The target is a bacterial cyclic nucleotide-binding domain-containing protein.

Target sequence: MLLTIEKVLILKSVPIFASVPETQLVDLATIVESEDFSEGEVIIREGDLGTSMYIVASGKVRLFTNDTEMGTLGNRAVFGELAALDPEPRAASIEALEDCTLLRLDGESLYDLMSGNREVTRGIIRVLCDYTRKNLALAR

Starting minibinder sequence: SKVKRIAKEAVKLIEKKDPELAKQIKEIYKRTKEGVKIFKKLLGGDDSEETKKLLEKIFEQDMAIGIKKLIKMREEKGGKPYKKLDKLASKLLQ

Structure prediction before any mutation:
């Protein structure tokens, strides 16, 4: 069970929300849902049409496609944000490597937050720019 | 503070009947107090009445919600002390 104050502190520690005024983080904390997953439980299945993004509050998850591991994510990591922003079938599966607590935010709520807060919008854009730079570096 | 007084009263109310619940209430109080303390530092020590009210409201709400969830986990064994505890938690939401 995550308390509202604990959600606020987690959200402050996530790069997307780092510049959001603290009082607005309280509003965000009230709309994000906490969800627990057991070790081995599938959180996102490749091909699904879900549009929620997730933040790892505690624990560790792995990303994989066709049983090929693509990486792991731990505390304060964000995933699923691309489908929350631009809905398409999930590109990879996400599985809990241990007992996890995640914060969940749907795409509609994310867009509502972005429209009311330029700092969230800038944080999202920074993440997308970082992806683009990484892909350009790999293509070289 | 209101949260400190109610937390102490809640522990006294239930500690003989359900000492594990009393321990869990103490743990929620510690978690909530520490979280509010950290958040206050992030606000740069802003002493405005608006900020004080926000911090107090968060403290009250989290404490009340925490106690109520703990009672719900024991609801099949409810009785007079658990009903009184629920009423105490509700005072934080007023």
């Amino acid at each position: 069970m995550l308390l509202t104050i604990e959600k606020v502190l987690i959200l402050k520690s996530v790069p997307i929300f780092a510049s959001v005024p603290e009082t607005q983080l309280v509003d965000l904390a009230t709309i994000v849902e906490s969800e627990d997953f057991s070790e081995g439980e599938v959180i996102i299945r490749e091909g699904d049409l879900g549009t929620s993004m997730y933040i790892v509050a505690s624990g560790k998850v792995r990303l994989f496609t066709n049983d090929t591991e693509m990486g792991t994510l731990g505390n304060r990591a964000v995933f699923g944000e691309l489908a929350a922003l631009d809905p398409e079938p999930r590109a990879a599966s996400i599985e809990a490597l241990e007992d996890c607590t995640l914060l969940r935010l749907d795409g509609e709520s994310l867009y509502d937050l972005m429209s009311g807060n330029r700092e969230v919008t800038r944080g999202i854009i920074r993440v997308l720019c970082d992806y683009t730079r990484k892909n350009l570096a790999l293509a070289r | 503070s209101k949260v400190k007084r109610i937390a102490k009263e809640a522990v006294k109310l239930i500690e003989k009947k359900d000492p594990e619940l009393a321990k869990q209430i103490k743990e929620i109080y510690k978690r909530t107090k520490e979280g509010v303390k950290i958040f206050k530092k992030l606000l740069g020590g802003d002493d405005s009445e608006e900020t004080k009210k926000l911090l107090e409201k968060i403290f009250e709400q989290d404490m009340a919600i925490g106690i109520k969830k703990l009672i719900k986990m024991r609801e099949e064994k409810g009785g007079k002390p658990y009903k009184k505890l629920d009423k105490l938690a509700s005072k934080l939401l007023q």

All structures here, and the effects of each sequence change, are computed predictions rather than measurements.

What does Lys52Glu/Gly66Asp do to the starting binder's interaction with the target? It is predicted to tighten it, so this variant becomes the incumbent, the best design so far and the base for further replacements. Gly66, in the binder's third helix, only grazes target Met1. Asp66 rests against target Leu3 and hydrogen-bonds to both the backbone and side chain of target Thr4, taking over that job from binder Asp62. Binder Phe39 and Leu42 also gain contact with target Lys12. A carboxylate suits the exposed backbone amides at the start of a helix, where Thr4 sits. Since position 52 has no lasting target contact, Asp66 is the likelier contributor, though neither replacement is tested alone.

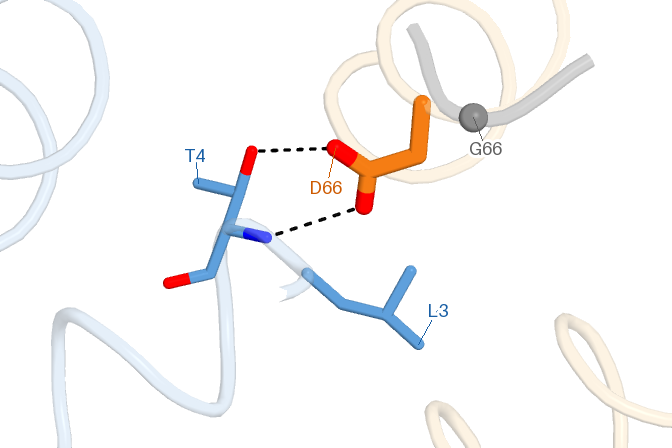
Gly66Asp beside target Leu3 and Thr4, with the old binder laid onto the new pose, the old side chain in gray, the new one in orange and target residues in blue. Here and below, any dashes link polar atoms that lie close in one sampled model; only those that persist from model to model count as bonds in the text.

Does Arg31Asp/Val36Trp/Phe39Trp raise, lower or preserve binding? It lowers predicted binding sharply, and the incumbent stays. All three positions lie in the binder's second helix, where Arg31 forms a salt bridge with target Glu6 and Phe39 nestles among target Ile5, Val8, Leu9, Lys12 and Glu22. The variant cannot be placed reliably on the target, so any explanation is tentative: aspartate may repel Glu6, and two tryptophans may be too bulky.

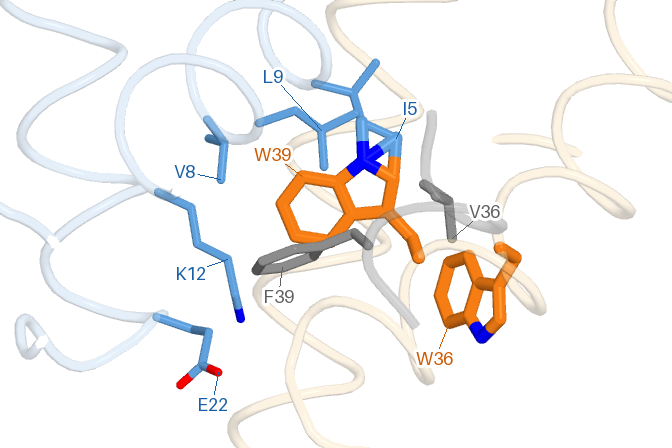
Phe39Trp and Val36Trp with target Ile5, Val8, Leu9, Lys12 and Glu22.

Is it true that Leu43Arg/Leu70Pro/Met73Leu would boost affinity? No, predicted affinity falls a long way, and the variant is dropped. Binder Arg43 keeps the leucine's contact with target Glu22 and adds a salt bridge to it. In the binder's third helix, however, positions 70 and 73 lose touch with target Met1, and Asp66 comes away from target Leu3. Proline lacks the amide hydrogen a helix needs, so Pro70 may distort this stretch.

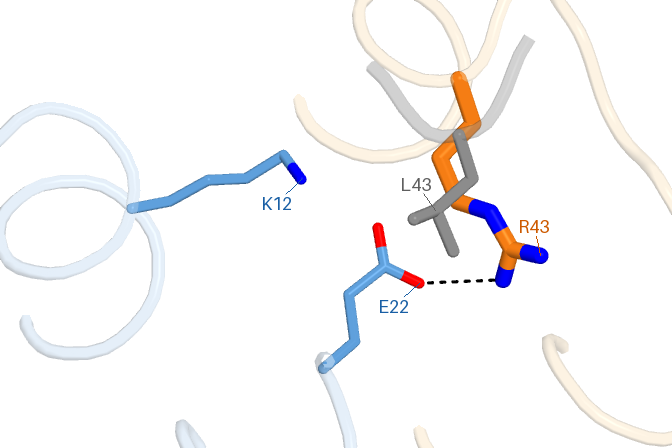
Leu43Arg with target Lys12 and Glu22.

In which direction, if any, does Asp66Gln/Lys69Asp/Met73Phe move binding? Steeply downward in the prediction, leaving the incumbent in place. Beforehand, binder Asp66 hydrogen-bonds to target Thr4, Lys69 sits near target Lys7, and Met73 leans on target Met1. Reversing the charge at 69 might seem to relieve a repulsion, yet no dependable bound arrangement emerges. Losing the carboxylate at 66 is one plausible cause, but it cannot be separated from the other replacements.

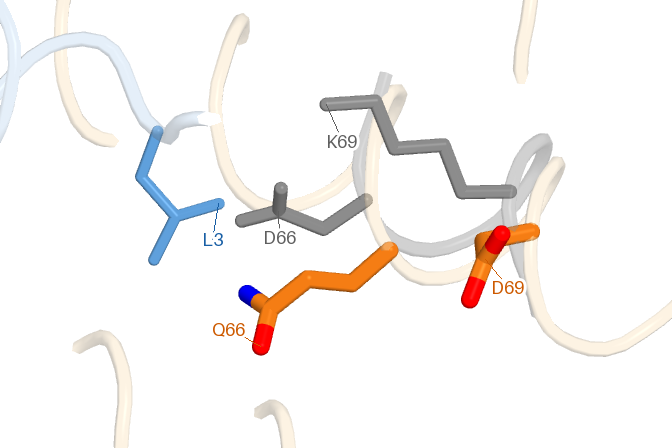
Asp66Gln and Lys69Asp with target Leu3, the old binder laid onto the new pose.

Would ordering Ile28Phe/Phe39Val/Lys57Arg give you a better binder than the incumbent? No, a much worse one is predicted, and it is set aside. In the incumbent, Ile28 touches target Leu3, Phe39 fills the patch around target Val8 and Leu9, and Lys57 only brushes target Val26 and Asp27. The variant's placement is too uncertain to read. Valine, short and a poor helix former, may leave that patch unfilled, while phenylalanine at 28 may crowd Leu3.

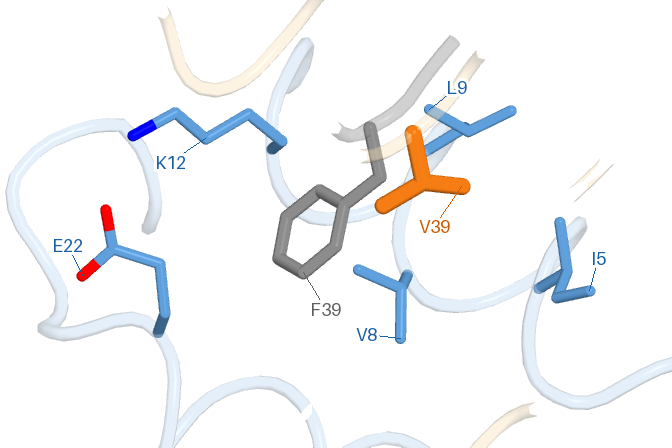
Phe39Val with target Ile5, Val8, Leu9, Lys12 and Glu22.

What does Arg31Lys/Gln61Arg/Asp62Leu do to the interaction? It tightens the modelled interaction, and all three replacements enter the incumbent. Binder Gln61 has no lasting partner, whereas Arg61 reaches from the third helix to form a salt bridge with target Asp27, hydrogen-bond to the backbone of target Thr23 and lie against target Val26. Binder Leu62 keeps the contact with target Thr4 and adds Ile5 and Val26. Binder Lys31 still touches target Leu3 but gives up the arginine's bonds to Met1 and Glu6. The new third-helix contacts seem to outweigh that loss.

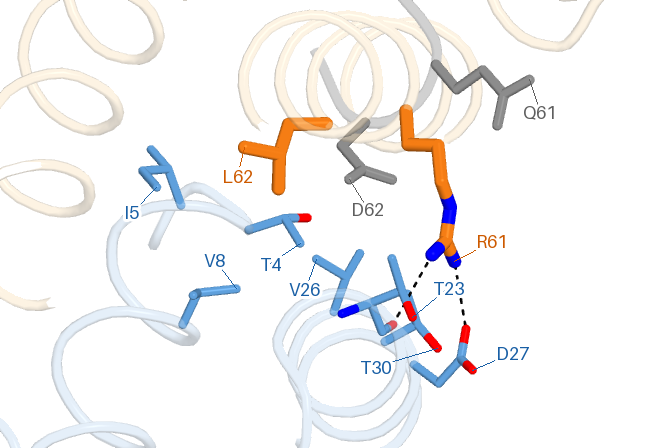
Asp62Leu and Gln61Arg with target Thr4, Ile5, Val8, Thr23, Val26, Asp27 and Thr30.

Is binding raised, lowered or preserved by Leu43Arg/Arg61Trp/Ile65Thr? Predicted binding is greatly lowered, so nothing is kept. Binder Trp61 covers target Val26 and Thr30 but loses the polar links to Thr23 and Asp27. The smaller Thr65 scarcely reaches target Thr4 and Thr30, both of which Ile65 contacts. Binder Arg43 again pairs with target Glu22, but that salt bridge does not rescue the variant, which may suffer from a looser fit along the third helix.

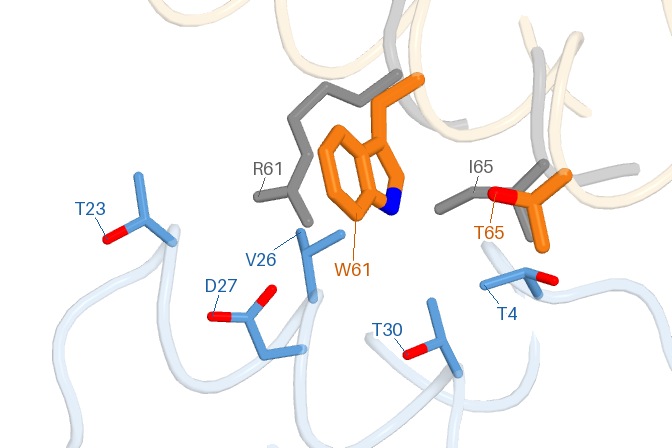
Arg61Trp and Ile65Thr with target Thr4, Thr23, Val26, Asp27 and Thr30.

True or false: would Lys31Glu/Phe39Leu/Arg61Leu boost affinity? False; computed affinity drops heavily, and the incumbent stands. Binder Glu31 still touches target Leu3 but puts a negative charge beside target Glu6. Binder Leu39 retains only target Leu9 and Glu22 from the phenylalanine's patch, and Leu61 keeps target Val26 while losing Thr23 and Asp27. Repulsion and lost polar bonds could compound each other, and this combination says little about Leu39 by itself.

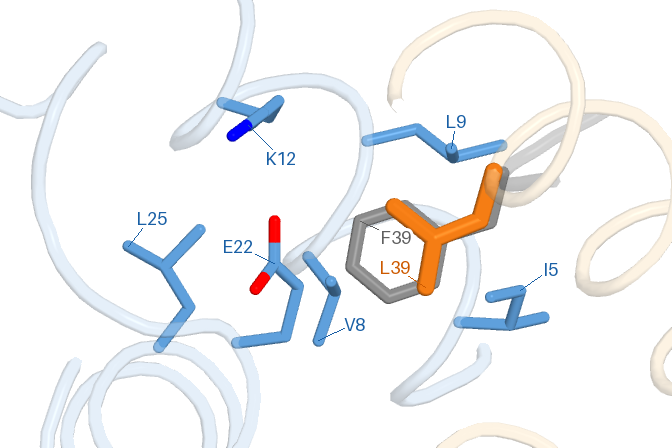
Phe39Leu with target Ile5, Val8, Leu9, Lys12, Glu22 and Leu25.

Which way, if at all, does binding shift with Ile38Val/Arg61Val/Asp66Gly? Far downward, by prediction, and the variant is discarded. It shortens binder Ile38, which rests on target Leu9, and removes both the arginine that pairs with target Asp27 and the aspartate that holds target Thr4. No trustworthy complex results, plausibly because two polar anchors disappear together.

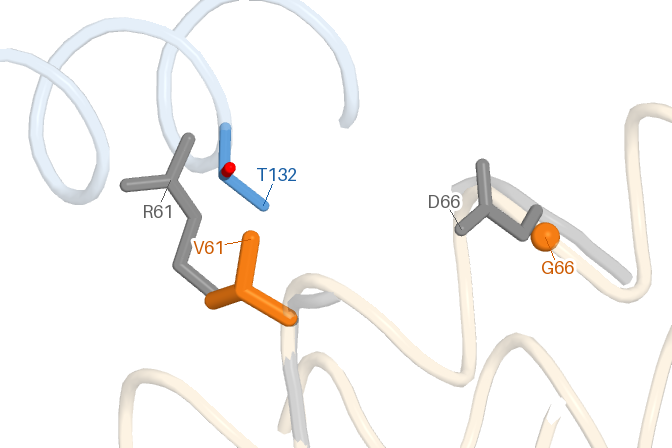
Arg61Val and Asp66Gly with target Thr132, the old binder laid onto the new pose.

Would you get a better binder by ordering Leu62Ser/Lys69Gln? No, a roughly equivalent one is expected, so the incumbent remains. Binder Ser62 keeps target Thr4 but lets go of Ile5 and Val26, which binder Val36 and Ile58 respectively pick up. Binder Gln69 removes a positive charge near target Lys7 while mostly losing target Met1. These gains and losses may simply cancel.

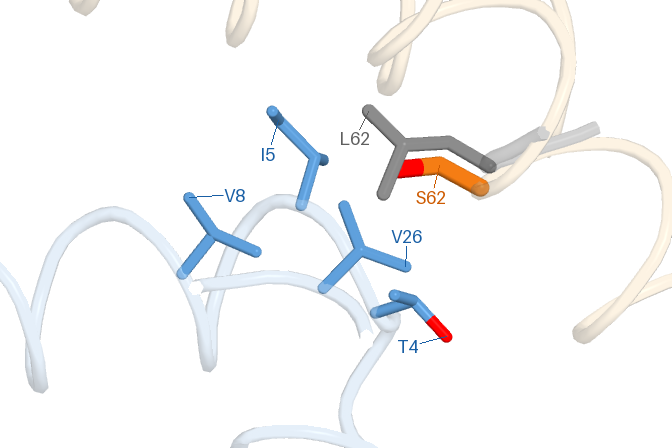
Leu62Ser with target Thr4, Ile5, Val8 and Val26.

How does Arg61Met/Asp66Glu affect the interaction? Not notably; the predicted interaction holds, and the incumbent is unchanged. Binder Met61 loses the salt bridge to target Asp27 but lies along Thr23 and Val26. Binder Glu66 preserves the hydrogen bonds to target Thr4, which Lys69 now bonds to as well. This suggests that either acidic residue can serve at 66, and that the salt bridge at 61 is dispensable in this setting.

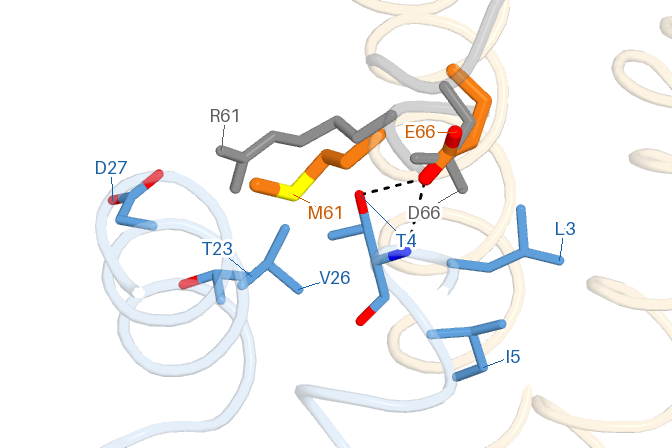
Arg61Met and Asp66Glu with target Leu3, Thr4, Ile5, Thr23, Val26 and Asp27.

Does Ile28Thr/Asp66His raise, lower or preserve binding? It lowers modelled binding and is not adopted. Binder Thr28 loses the isoleucine's contact with target Leu3. Binder His66 touches target Leu3, Thr4 and Ile5 and bonds to the backbone of the latter two, but no longer to the Thr4 side chain. Binder Ile65 also leaves target Thr4 and Thr30, so the ring may be accommodated at its neighbor's expense.

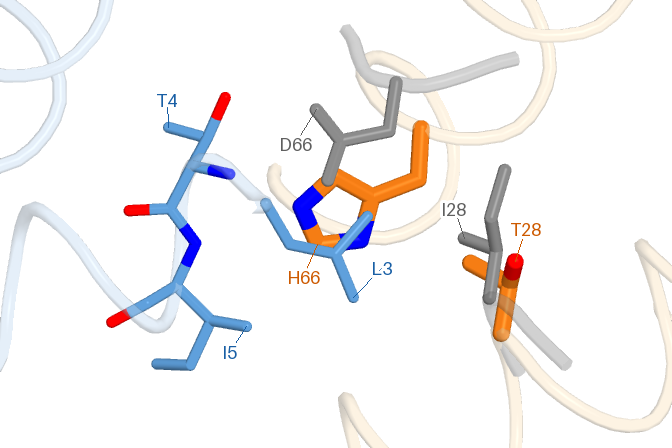
Asp66His and Ile28Thr with target Leu3, Thr4 and Ile5.

Is it true that Phe39Leu/Lys57Glu/Leu62Ser would increase affinity? Yes, predicted affinity goes up, and this variant becomes the incumbent. Binder Leu39 holds target Leu9, Lys12 and Glu22 while releasing Val8 and Leu25. Ser62 again keeps only target Thr4, as binder Val36 and Ile58 take up target Ile5 and Val26. Binder Glu57 merely skims target Thr23. The contacts do not readily explain the gain. Leu39 and Ser62 each appear in an earlier variant that was passed over, a reminder that a group's outcome is no verdict on each member.

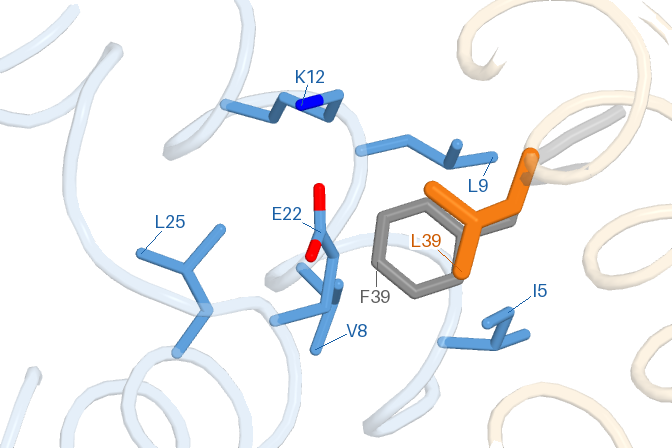
Phe39Leu with target Ile5, Val8, Leu9, Lys12, Glu22 and Leu25.

In which direction, if any, does Lys31Arg/Gly35Asn/Glu76Gln move binding? Neither; predicted binding stays about level, and the incumbent is retained. Binder Arg31 regains its bonds to target Glu6 and the Met1 backbone, and Asn35 settles against target Ile5 and Leu9, which glycine hardly reaches. Position 76 stays out of contact, while binder Leu39 loses target Glu22. The added contacts bring no clear benefit, perhaps because polar groups must shed water to make them.

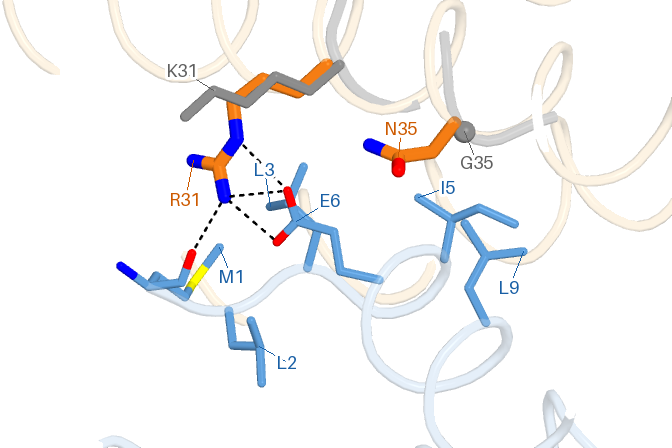
Lys31Arg and Gly35Asn with target Met1, Leu2, Leu3, Ile5, Glu6 and Leu9.

Would ordering Leu39Arg/Ile65Glu/Lys69Ile improve on the incumbent? No, the prediction is a far worse binder, and it is left behind. Binder Arg39 occupies the leucine's site and forms a salt bridge with target Glu22, but also brings its charge close to target Lys12. Binder Glu65 still meets target Thr30 and Ile69 still meets target Met1, while binder Val36 and Leu42 lose target Ile5 and Lys12. Putting charges into two formerly hydrophobic contacts is a likely cost.

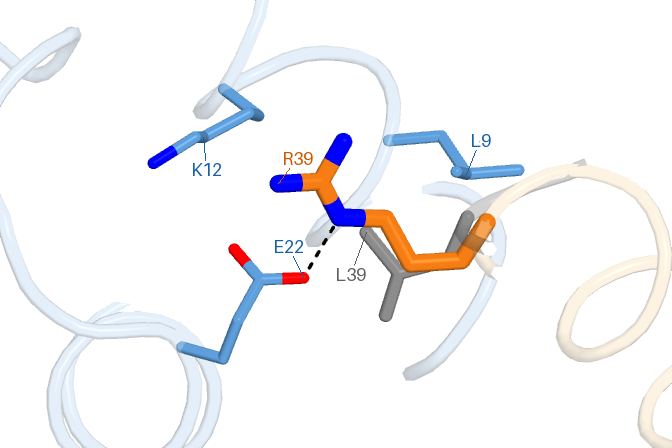
Leu39Arg with target Leu9, Lys12 and Glu22.

What does Ile28Ala/Val36Met/Phe59Glu do to the interaction? Very little, as computed, so the incumbent carries on. Binder Ala28 still reaches target Leu3, and Met36 takes the valine's place against target Ile5. Position 59 has no stable target contact before or after, and binder Leu39 slips off target Glu22. Positions 28 and 36 appear to tolerate some variation in nonpolar size.

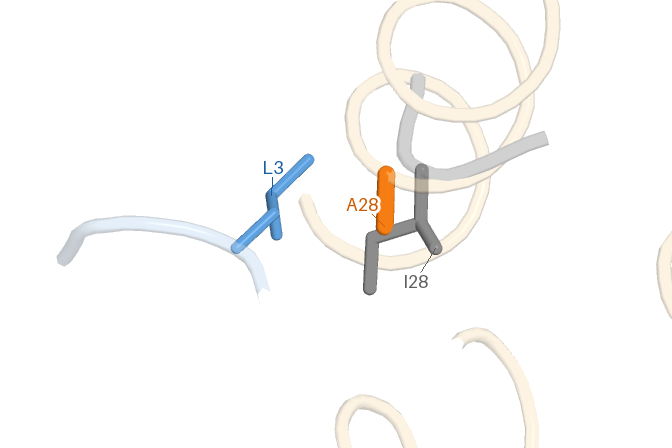
Ile28Ala with target Leu3.

Is binding raised, lowered or preserved by Leu39Ala/Asp66His? It is predicted to be much lower, and the variant is rejected. In the incumbent, Leu39 spans target Leu9, Lys12 and Glu22, and Asp66 bonds to target Thr4. The variant finds no convincing position on the target. Alanine is probably too short for that patch and histidine lacks the carboxylate, so both contacting helices may lose their footing at once.

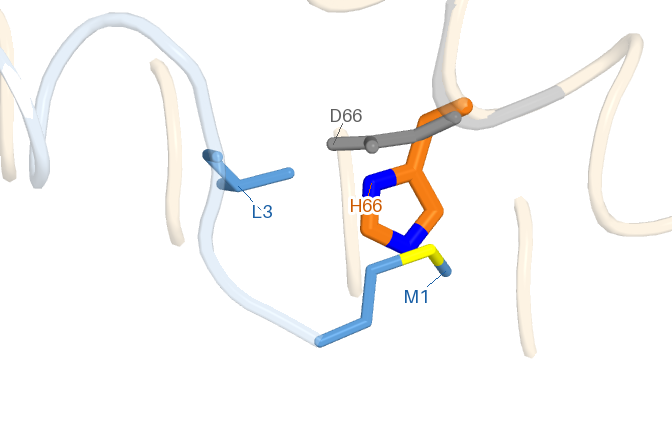
Asp66His with target Met1 and Leu3, the old binder laid onto the new pose.

True or false: would Glu57Asp/Ile58Asn boost affinity? False; expected affinity goes down, and neither replacement is kept. Binder position 57 only grazes target Thr23 with either acid. Binder Ile58 sits against target Glu22 and Val26, whereas Asn58 makes only glancing contact with these and with target Ile5 and Val8. Lost hydrophobic packing at 58 is the more likely explanation.

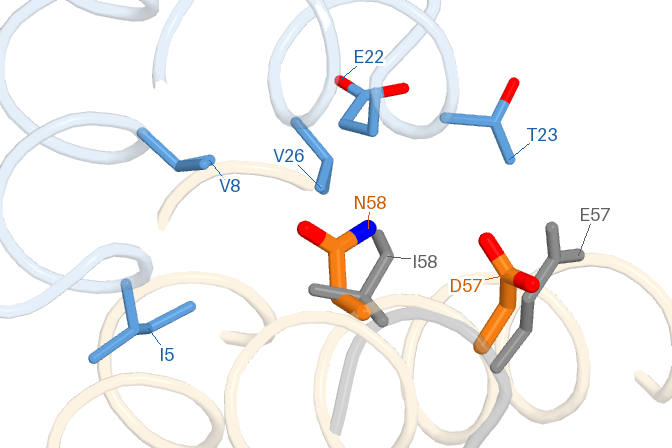
Ile58Asn and Glu57Asp with target Ile5, Val8, Glu22, Thr23 and Val26.

The best design overall is the incumbent established by Phe39Leu/Lys57Glu/Leu62Ser. It differs from the start by Arg31Lys/Phe39Leu/Lys52Glu/Lys57Glu/Gln61Arg/Asp62Ser/Gly66Asp and is predicted to bind far better, with a confidently modelled interface.

Final sequence: SKVKRIAKEAVKLIEKKDPELAKQIKEIYKKTKEGVKILKKLLGGDDSEETEKLLEEIFERSMAIDIKKLIKMREEKGGKPYKKLDKLASKLLQ

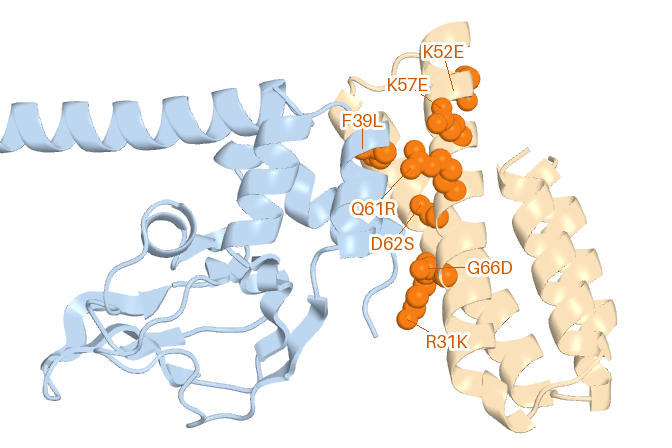
The whole final complex, with the target in pale blue, the binder in pale orange and side chains that differ from the start as orange spheres.

Against this target, the predictions favor two helices that combine hydrophobic packing with well-placed polar anchors. Binder position 66 prefers a carboxylate, aspartate or apparently glutamate, to hydrogen-bond with target Thr4. Position 61 suits a long, flexible side chain along target Thr23 and Val26: arginine adds a salt bridge to target Asp27, though methionine is tolerated alongside Glu66. The nonpolar center favors leucine or phenylalanine at 39, against target Leu9 and Lys12, and isoleucine at 58, against target Val26. Around it, binder Ile28 and Lys31 cover target Leu3, Val36 meets target Ile5, and Ile65 meets target Thr30, while serine is enough at 62.

The predictions disfavor variants with a very small, very bulky or charged residue at 39, an acid at 31 facing target Glu6, polar residues at 58 or 65, no carboxylate at 66, or proline in the third helix. Variants that add an arginine salt bridge to target Glu22 also fare badly. All these preferences come from replacements made in groups, so each is an inference to test singly.